Mutating a minibinder against a HicB-like antitoxin

The target is the HicB-like antitoxin of toxin-antitoxin system domain-containing protein from the Patescibacteria group.

Target sequence: MNWLNSQSKIRVTELAVSLPVAFIEEGNTVIAYTPSLDLSTCGQNKTEAKKMFEEAVQIFFDDLVESDTVDEVLSGLGWKKDLKQASWVPPVVSQESIGVKVPALA

Starting minibinder sequence: MSEEEQEEMLKEVKEYLSEMILEGKGGKYRFLGILMARVNNAAQEMDPEELREVISVVEEIIEKEPFSKLGRSYFENILNFAKEQLEALQ

Co-folded model of the target and the binder:
């Protein structure tokens, strides 16, 4: 058995979804935040914060699956079902950088 | 973070948890992530007596509160980090 045999394997019940993540300095740490789940984690640097974020999201969904509350929770967060693709769509319109004016240093 | 700021932060944690329990709301993982960052930031500068206080409070929270698996993981991270900081000073 190798993983060509396993391409039909257990992952069939999961679909890949990309989430927007902001990495924010907080003192000596980095916070990773996604508005799609209203969820933050942190780490001692960006690499660790990203790892902690990936783990937290996995636990988040594992909890929902175990409690059979995926539909209730994701709908409450504004996610929508795409029945054609049999997938959940996060409530993300776009990600953009917007120029703003900030008071100059005195 | 000063000792006064540490006490205020722990008070906020207790009030937040009480509010979530009383209102039956789901966990607020945005807040817990920020809390974890701030506590771990402060723990890097705490002396051993301050670290033991953090450990004691967090252990009590973990023992007494019915967390989801994810919610619990935030407090376990705080606990483990504080223990690591304490071990490094001894």

All structures and outcomes here are computed by a structural model and have not been checked by experiment.

The variant N41L ranks worse than the starting design, which serves as the first baseline. Asn41, in the binder's second helix, hydrogen bonds to the backbone of target Glu26 and Asn28 and rests against Gly27. With leucine there, the model finds no reliable binding arrangement. Leucine is similar in size but lacks the amide, so it probably leaves those backbone groups without a partner.

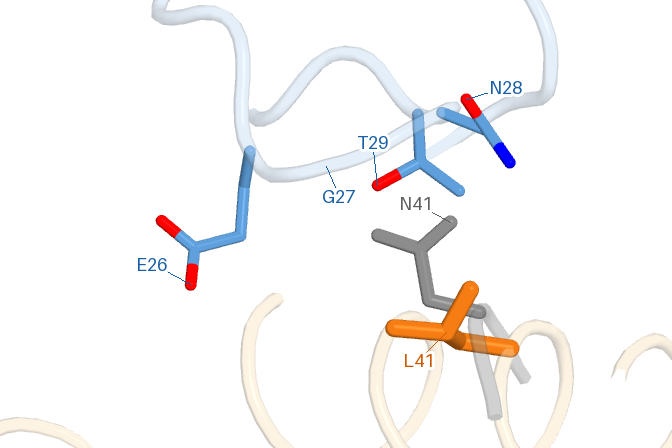
N41L beside target Glu26, Gly27, Asn28 and Thr29, with the old side chain in gray, the new one in orange and the target's residues in blue. Only one of the repeated predictions is pictured each time, with dashes for its possible hydrogen bonds; the text follows the consensus of the predictions, so the two can differ.

M9L + S68T + R72K comes out ahead in the prediction. Binder positions 9 and 72, in the first and fourth helices, make no lasting contact with the target before or after. Loop residue 68 only grazes target Asp63, whether it is serine or threonine. The contacts do not explain the gain, and no one mutation can be credited. All three enter the baseline.

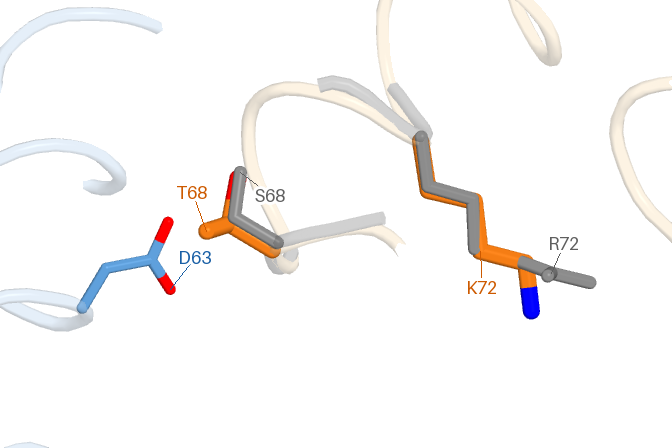
S68T and R72K, shown with target Asp63.

L32M is expected to help greatly. Leu32, in the binder's second helix, has no stable contact with the target, and methionine only brushes target Ser40. More changes nearby: the backbones of binder Tyr29 and Gly33 gain hydrogen bonds to Ser40, while binder Arg30 and Asn41 stop packing against target Tyr33 and Gly27, respectively. The flexible, unbranched methionine may let this stretch of binder settle more closely against the strand that carries Ser40. The baseline now includes Met32.

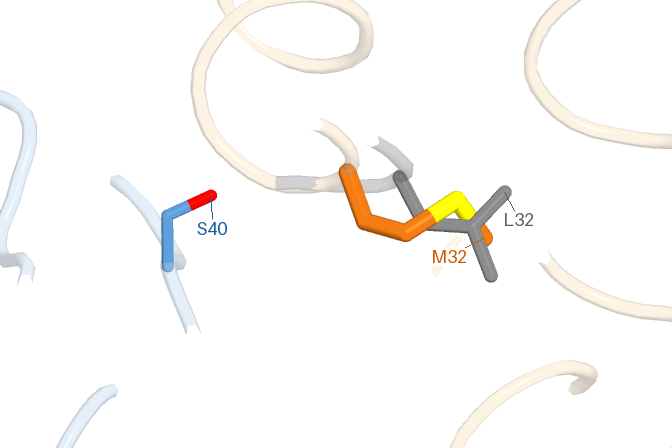
L32M next to target Ser40.

Y29E + R30Q + M36F ranks far worse, and the model can no longer place the binder with confidence. In the baseline, binder loop residue Tyr29 packs against target Leu39 and Phe60, its neighbor Arg30 forms a salt bridge with Asp38, and Met36 in the second helix lies against Cys42. The variant puts a negative charge at a hydrophobic contact, removes the positive partner of Asp38 and replaces a flexible chain with a rigid ring. Any of these could contribute.

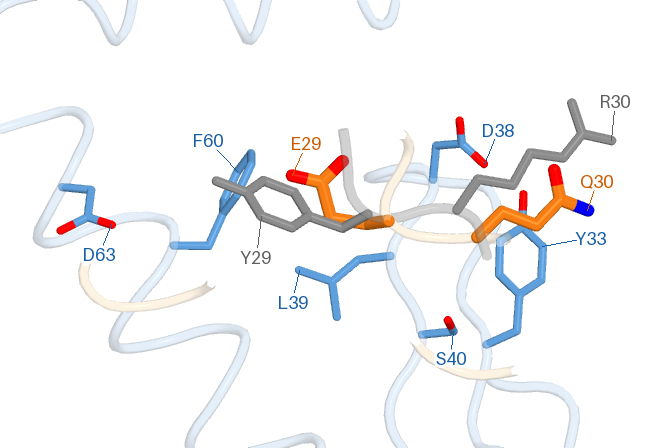
Y29E and R30Q, with target Tyr33, Asp38, Leu39, Ser40, Phe60 and Asp63.

I34L + T68Q + L70I also falls far behind in the prediction, with no dependable structure for the complex. Binder Ile34 ordinarily contacts target Ile31, and Thr68 lightly touches Asp63. Leu70, in the fourth helix, sits against Ala56, Ile59 and Phe60 of a target helix and hydrogen bonds to Asp63 through its backbone. Leucine and isoleucine branch at different carbons, so exchanging them may spoil a close fit, although neither swap can be separated from the longer side chain at 68.

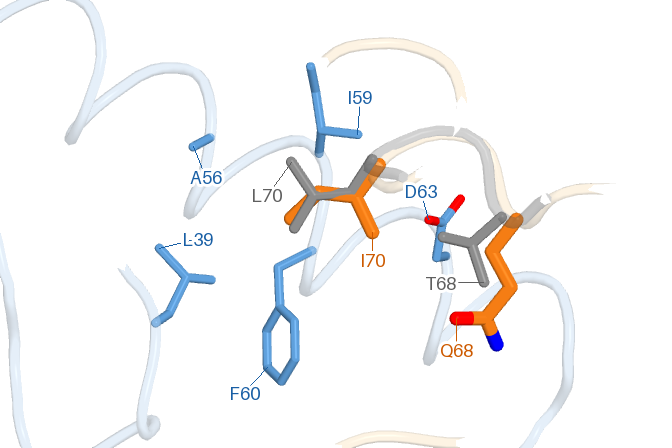
L70I and T68Q, with target Leu39, Ala56, Ile59, Phe60 and Asp63.

M36R is expected to hurt badly. Binder Met36 packs against target Cys42, whereas the arginine variant has no well-defined position on the target. A likely reason is that a charged group must shed water to occupy this largely nonpolar contact, and finds no acidic partner in return.

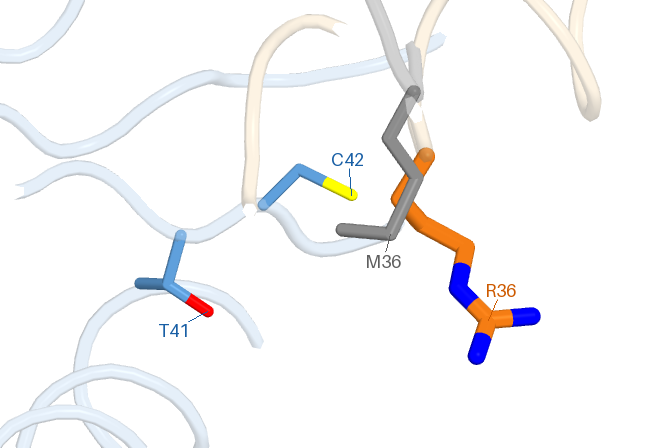
M36R beside target Thr41 and Cys42.

With F31T, the design ranks worse. Phe31, in the binder's second helix, makes only a glancing contact with target Ser40, and threonine makes none that persists. Binder Tyr29 and Gly33 each lose a backbone hydrogen bond to Ser40, and Ile34 loses target Ile31, while the contacts of binder Arg30 with Tyr33 and Asn41 with Gly27 return. This largely reverses the shift seen with L32M, suggesting that the phenylalanine helps position its neighbors.

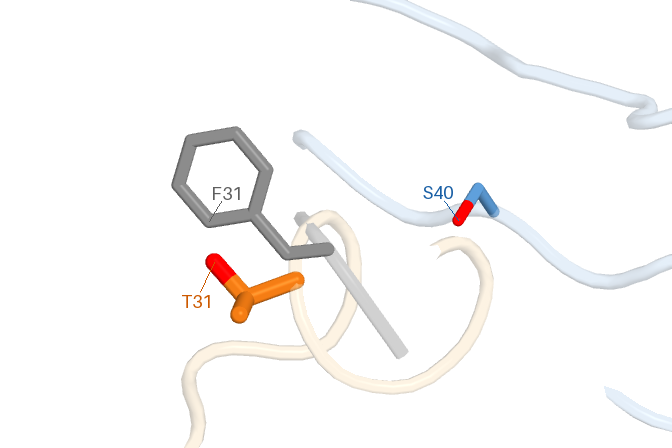
F31T near target Ser40.

Y29L + Q44N + Y74F comes out far behind in the prediction. Binder Leu29 retains the packing against target Leu39 and Phe60 but loses one of its backbone's hydrogen bonds to Ser40. Shortening binder Gln44, in the second helix, keeps a faint contact with target Asn28 and drops the one with target Gln44. In the fourth helix, Tyr74 hydrogen bonds to the Ser40 backbone and packs against Thr41; phenylalanine, lacking the hydroxyl, does neither. The salt bridge from binder Arg38 to target Glu26 also disappears. The losses are too widespread to assign the result to one mutation.

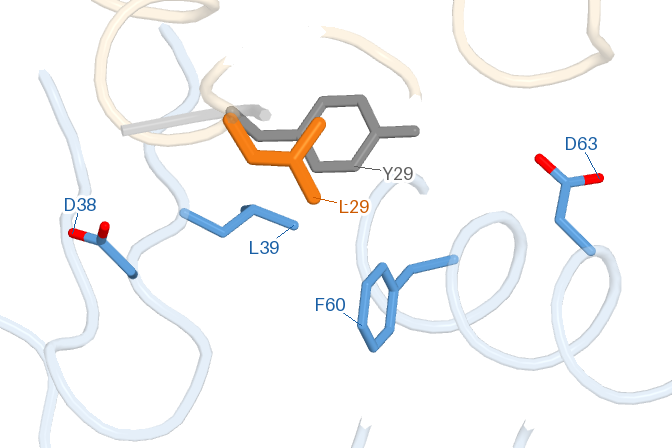
Y29L, with target Asp38, Leu39, Phe60 and Asp63.

M36W ranks about level with the baseline. Where the binder's methionine touches target Cys42, tryptophan also reaches Thr41 and Met52. The site evidently has room for a large ring, which points to charge more than size as the difficulty with arginine. The added contact brings no predicted advantage, however, and Met36 stays.

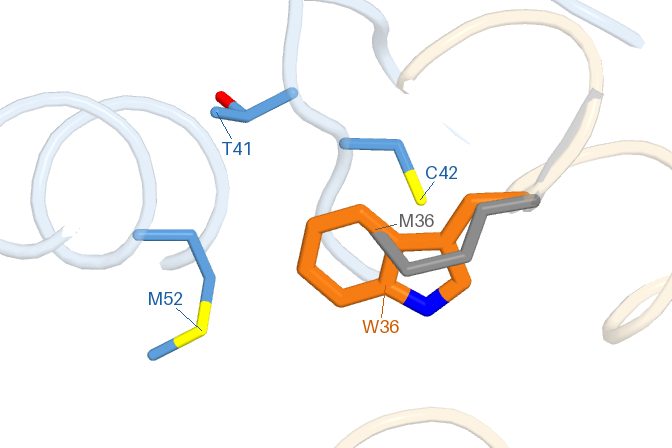
M36W against target Thr41, Cys42 and Met52.

F31V + N41D + Y74L ranks much worse, leaving the binder's placement uncertain. The variant shrinks binder Phe31, next to target Ser40, and removes the Tyr74 ring and hydroxyl that engage Thr41 and the Ser40 backbone. It also replaces binder Asn41, which in this baseline hydrogen bonds to the backbone of target Glu26. Aspartate keeps the shape of asparagine but cannot ordinarily donate a hydrogen bond, and its charge may repel Glu26. Each change is a plausible contributor.

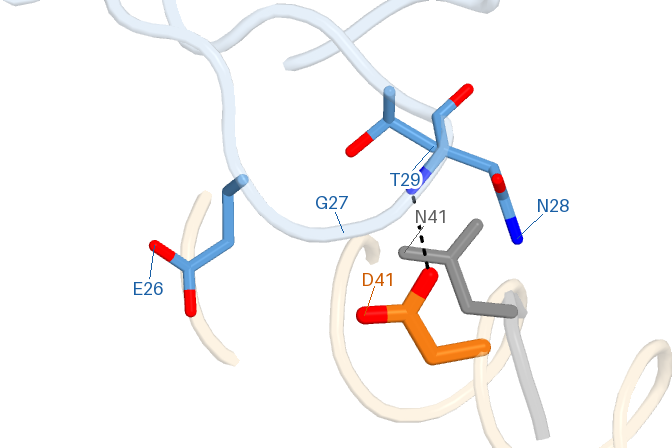
N41D beside target Glu26, Gly27, Asn28 and Thr29.

On its own, Y74L is expected to hurt severely. The binder's leucine cannot hydrogen bond to the backbone of target Ser40, and it only skims Thr41, against which the tyrosine packs. A new hydrogen bond from the backbone of binder Met32 to Ser40 does not make up for this. Tyrosine appears to suit the site because its ring covers the strand while its hydroxyl reaches the main chain. The Y74F combination fits this reading without proving that the hydroxyl is the decisive part.

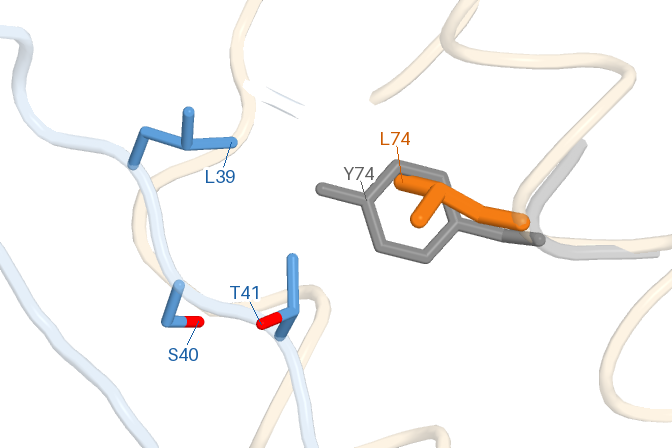
Y74L, with target Leu39, Ser40 and Thr41.

R38Y falls well behind in the prediction, by a large margin. Arg38, in the binder's second helix, forms a salt bridge with target Glu26, and with tyrosine the model settles on no trustworthy complex. A neutral ring cannot supply the charge pairing and may also fit poorly where the flexible arginine lies.

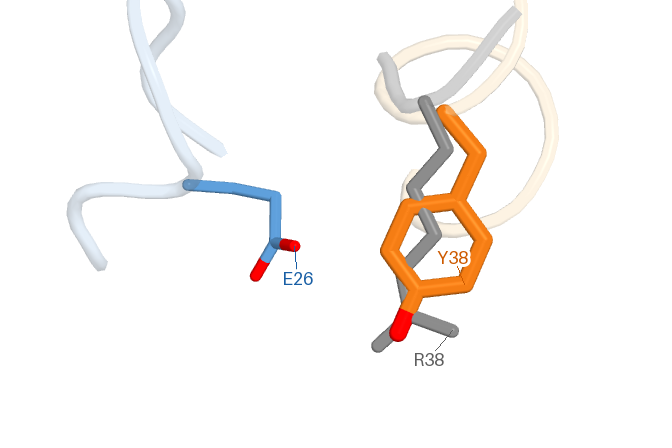
R38Y near target Glu26.

The variant Y29M ranks far worse. Methionine preserves the binder's backbone hydrogen bonds to target Ser40 and still packs against Leu39, but it loses Phe60. Those hydrogen bonds are therefore not sufficient, and the broad aromatic ring probably matters because it spans the target's strand and helix. Leucine reaches both residues in the earlier combination, but the accompanying mutations there leave its own effect unknown.

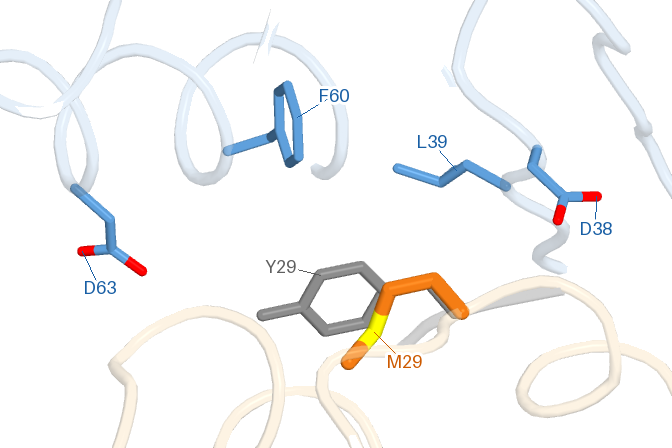
Y29M, with target Asp38, Leu39, Phe60 and Asp63.

A37Y is expected to do great harm. Ala37, in the binder's second helix, lies against target Glu26 and Cys42, and the tyrosine variant cannot be docked convincingly. When a lone methyl group already touches the target, there is little space to spare, so the ring probably forces the two surfaces apart.

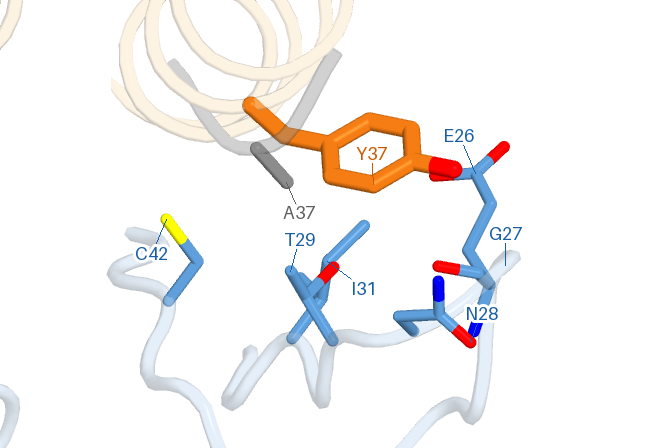
A37Y among target Glu26, Gly27, Asn28, Thr29, Ile31 and Cys42.

N40I ranks better than the baseline. Asn40, in the binder's second helix, makes no sustained contact with the target. Isoleucine packs against target Thr29, and the adjacent binder Asn41 gains a hydrogen bond to the same residue. Threonine offers both a methyl group and a hydroxyl, so a nonpolar side chain beside a polar one may complement it well. Ile40 is carried into the baseline.

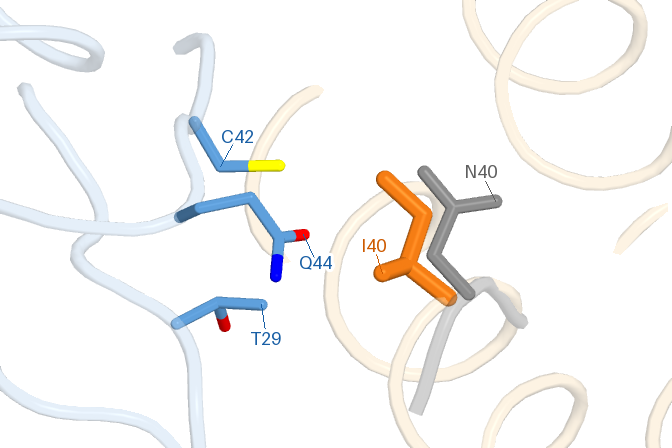
N40I, with target Thr29, Cys42 and Gln44.

I34V + A37M + N41V comes out far behind in the prediction, and no credible bound structure emerges. In the baseline, binder Ile34 contacts target Ile31, and Ala37 nestles against Glu26, Ile31 and Cys42. Binder Asn41 touches Gly27 and hydrogen bonds to Thr29 and to the backbone of Glu26 and Asn28. The variant trims the first side chain, enlarges the second and removes the amide of the third. The result agrees with those of A37Y and N41L, although it isolates none of its own mutations.

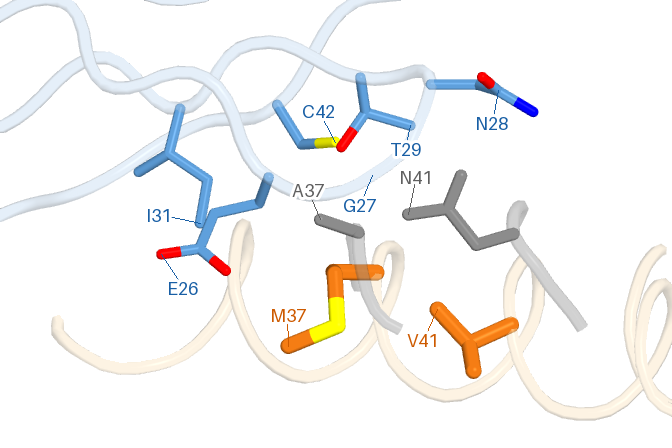
A37M and N41V, with target Glu26, Gly27, Asn28, Thr29, Ile31 and Cys42.

The best design overall is M9L + L32M + N40I + S68T + R72K, which ranks far better than the start and has a confidently predicted interface.

Final sequence: MSEEEQEELLKEVKEYLSEMILEGKGGKYRFMGILMARVINAAQEMDPEELREVISVVEEIIEKEPFTKLGKSYFENILNFAKEQLEALQ

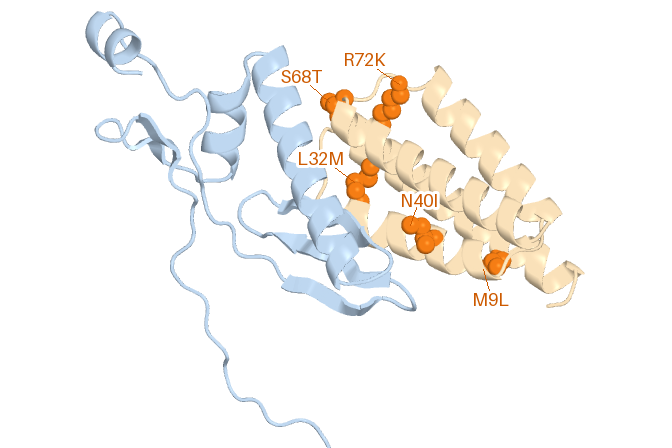
The final complex, with the target in pale blue, the binder in pale orange and the side chains that differ from the start as orange spheres.

The predictions favor a binder that lies closely along the target strand from Asp38 to Cys42, with the backbones of binder Tyr29, Arg30 and Gly33 hydrogen bonded to Ser40. Tyrosine is preferred at binder position 29, to cover target Leu39 and Phe60, and at 74, to engage Thr41 and the Ser40 backbone. Met32 and Phe31 appear to support this arrangement while hardly touching the target themselves.

Along the binder's second helix, the model favors methionine or tryptophan at 36, a small alanine at 37, arginine at 38 for target Glu26, isoleucine at 40 for Thr29, and asparagine at 41 for the backbone of Glu26 and Asn28. Binder Arg30 pairs with target Asp38, Ile34 meets Ile31, and Leu70 covers Ala56, Ile59 and Phe60, although these three are changed only in combinations and their individual importance is less certain.

The mutations the predictions advise against are those that replace either tyrosine with an aliphatic side chain, shrink Phe31, put a positive charge at 36, add bulk at 37, or remove the charge at 38 or the amide at 41. The predicted gains all come from positions that start with little or no target contact, while the established contacts are left in place.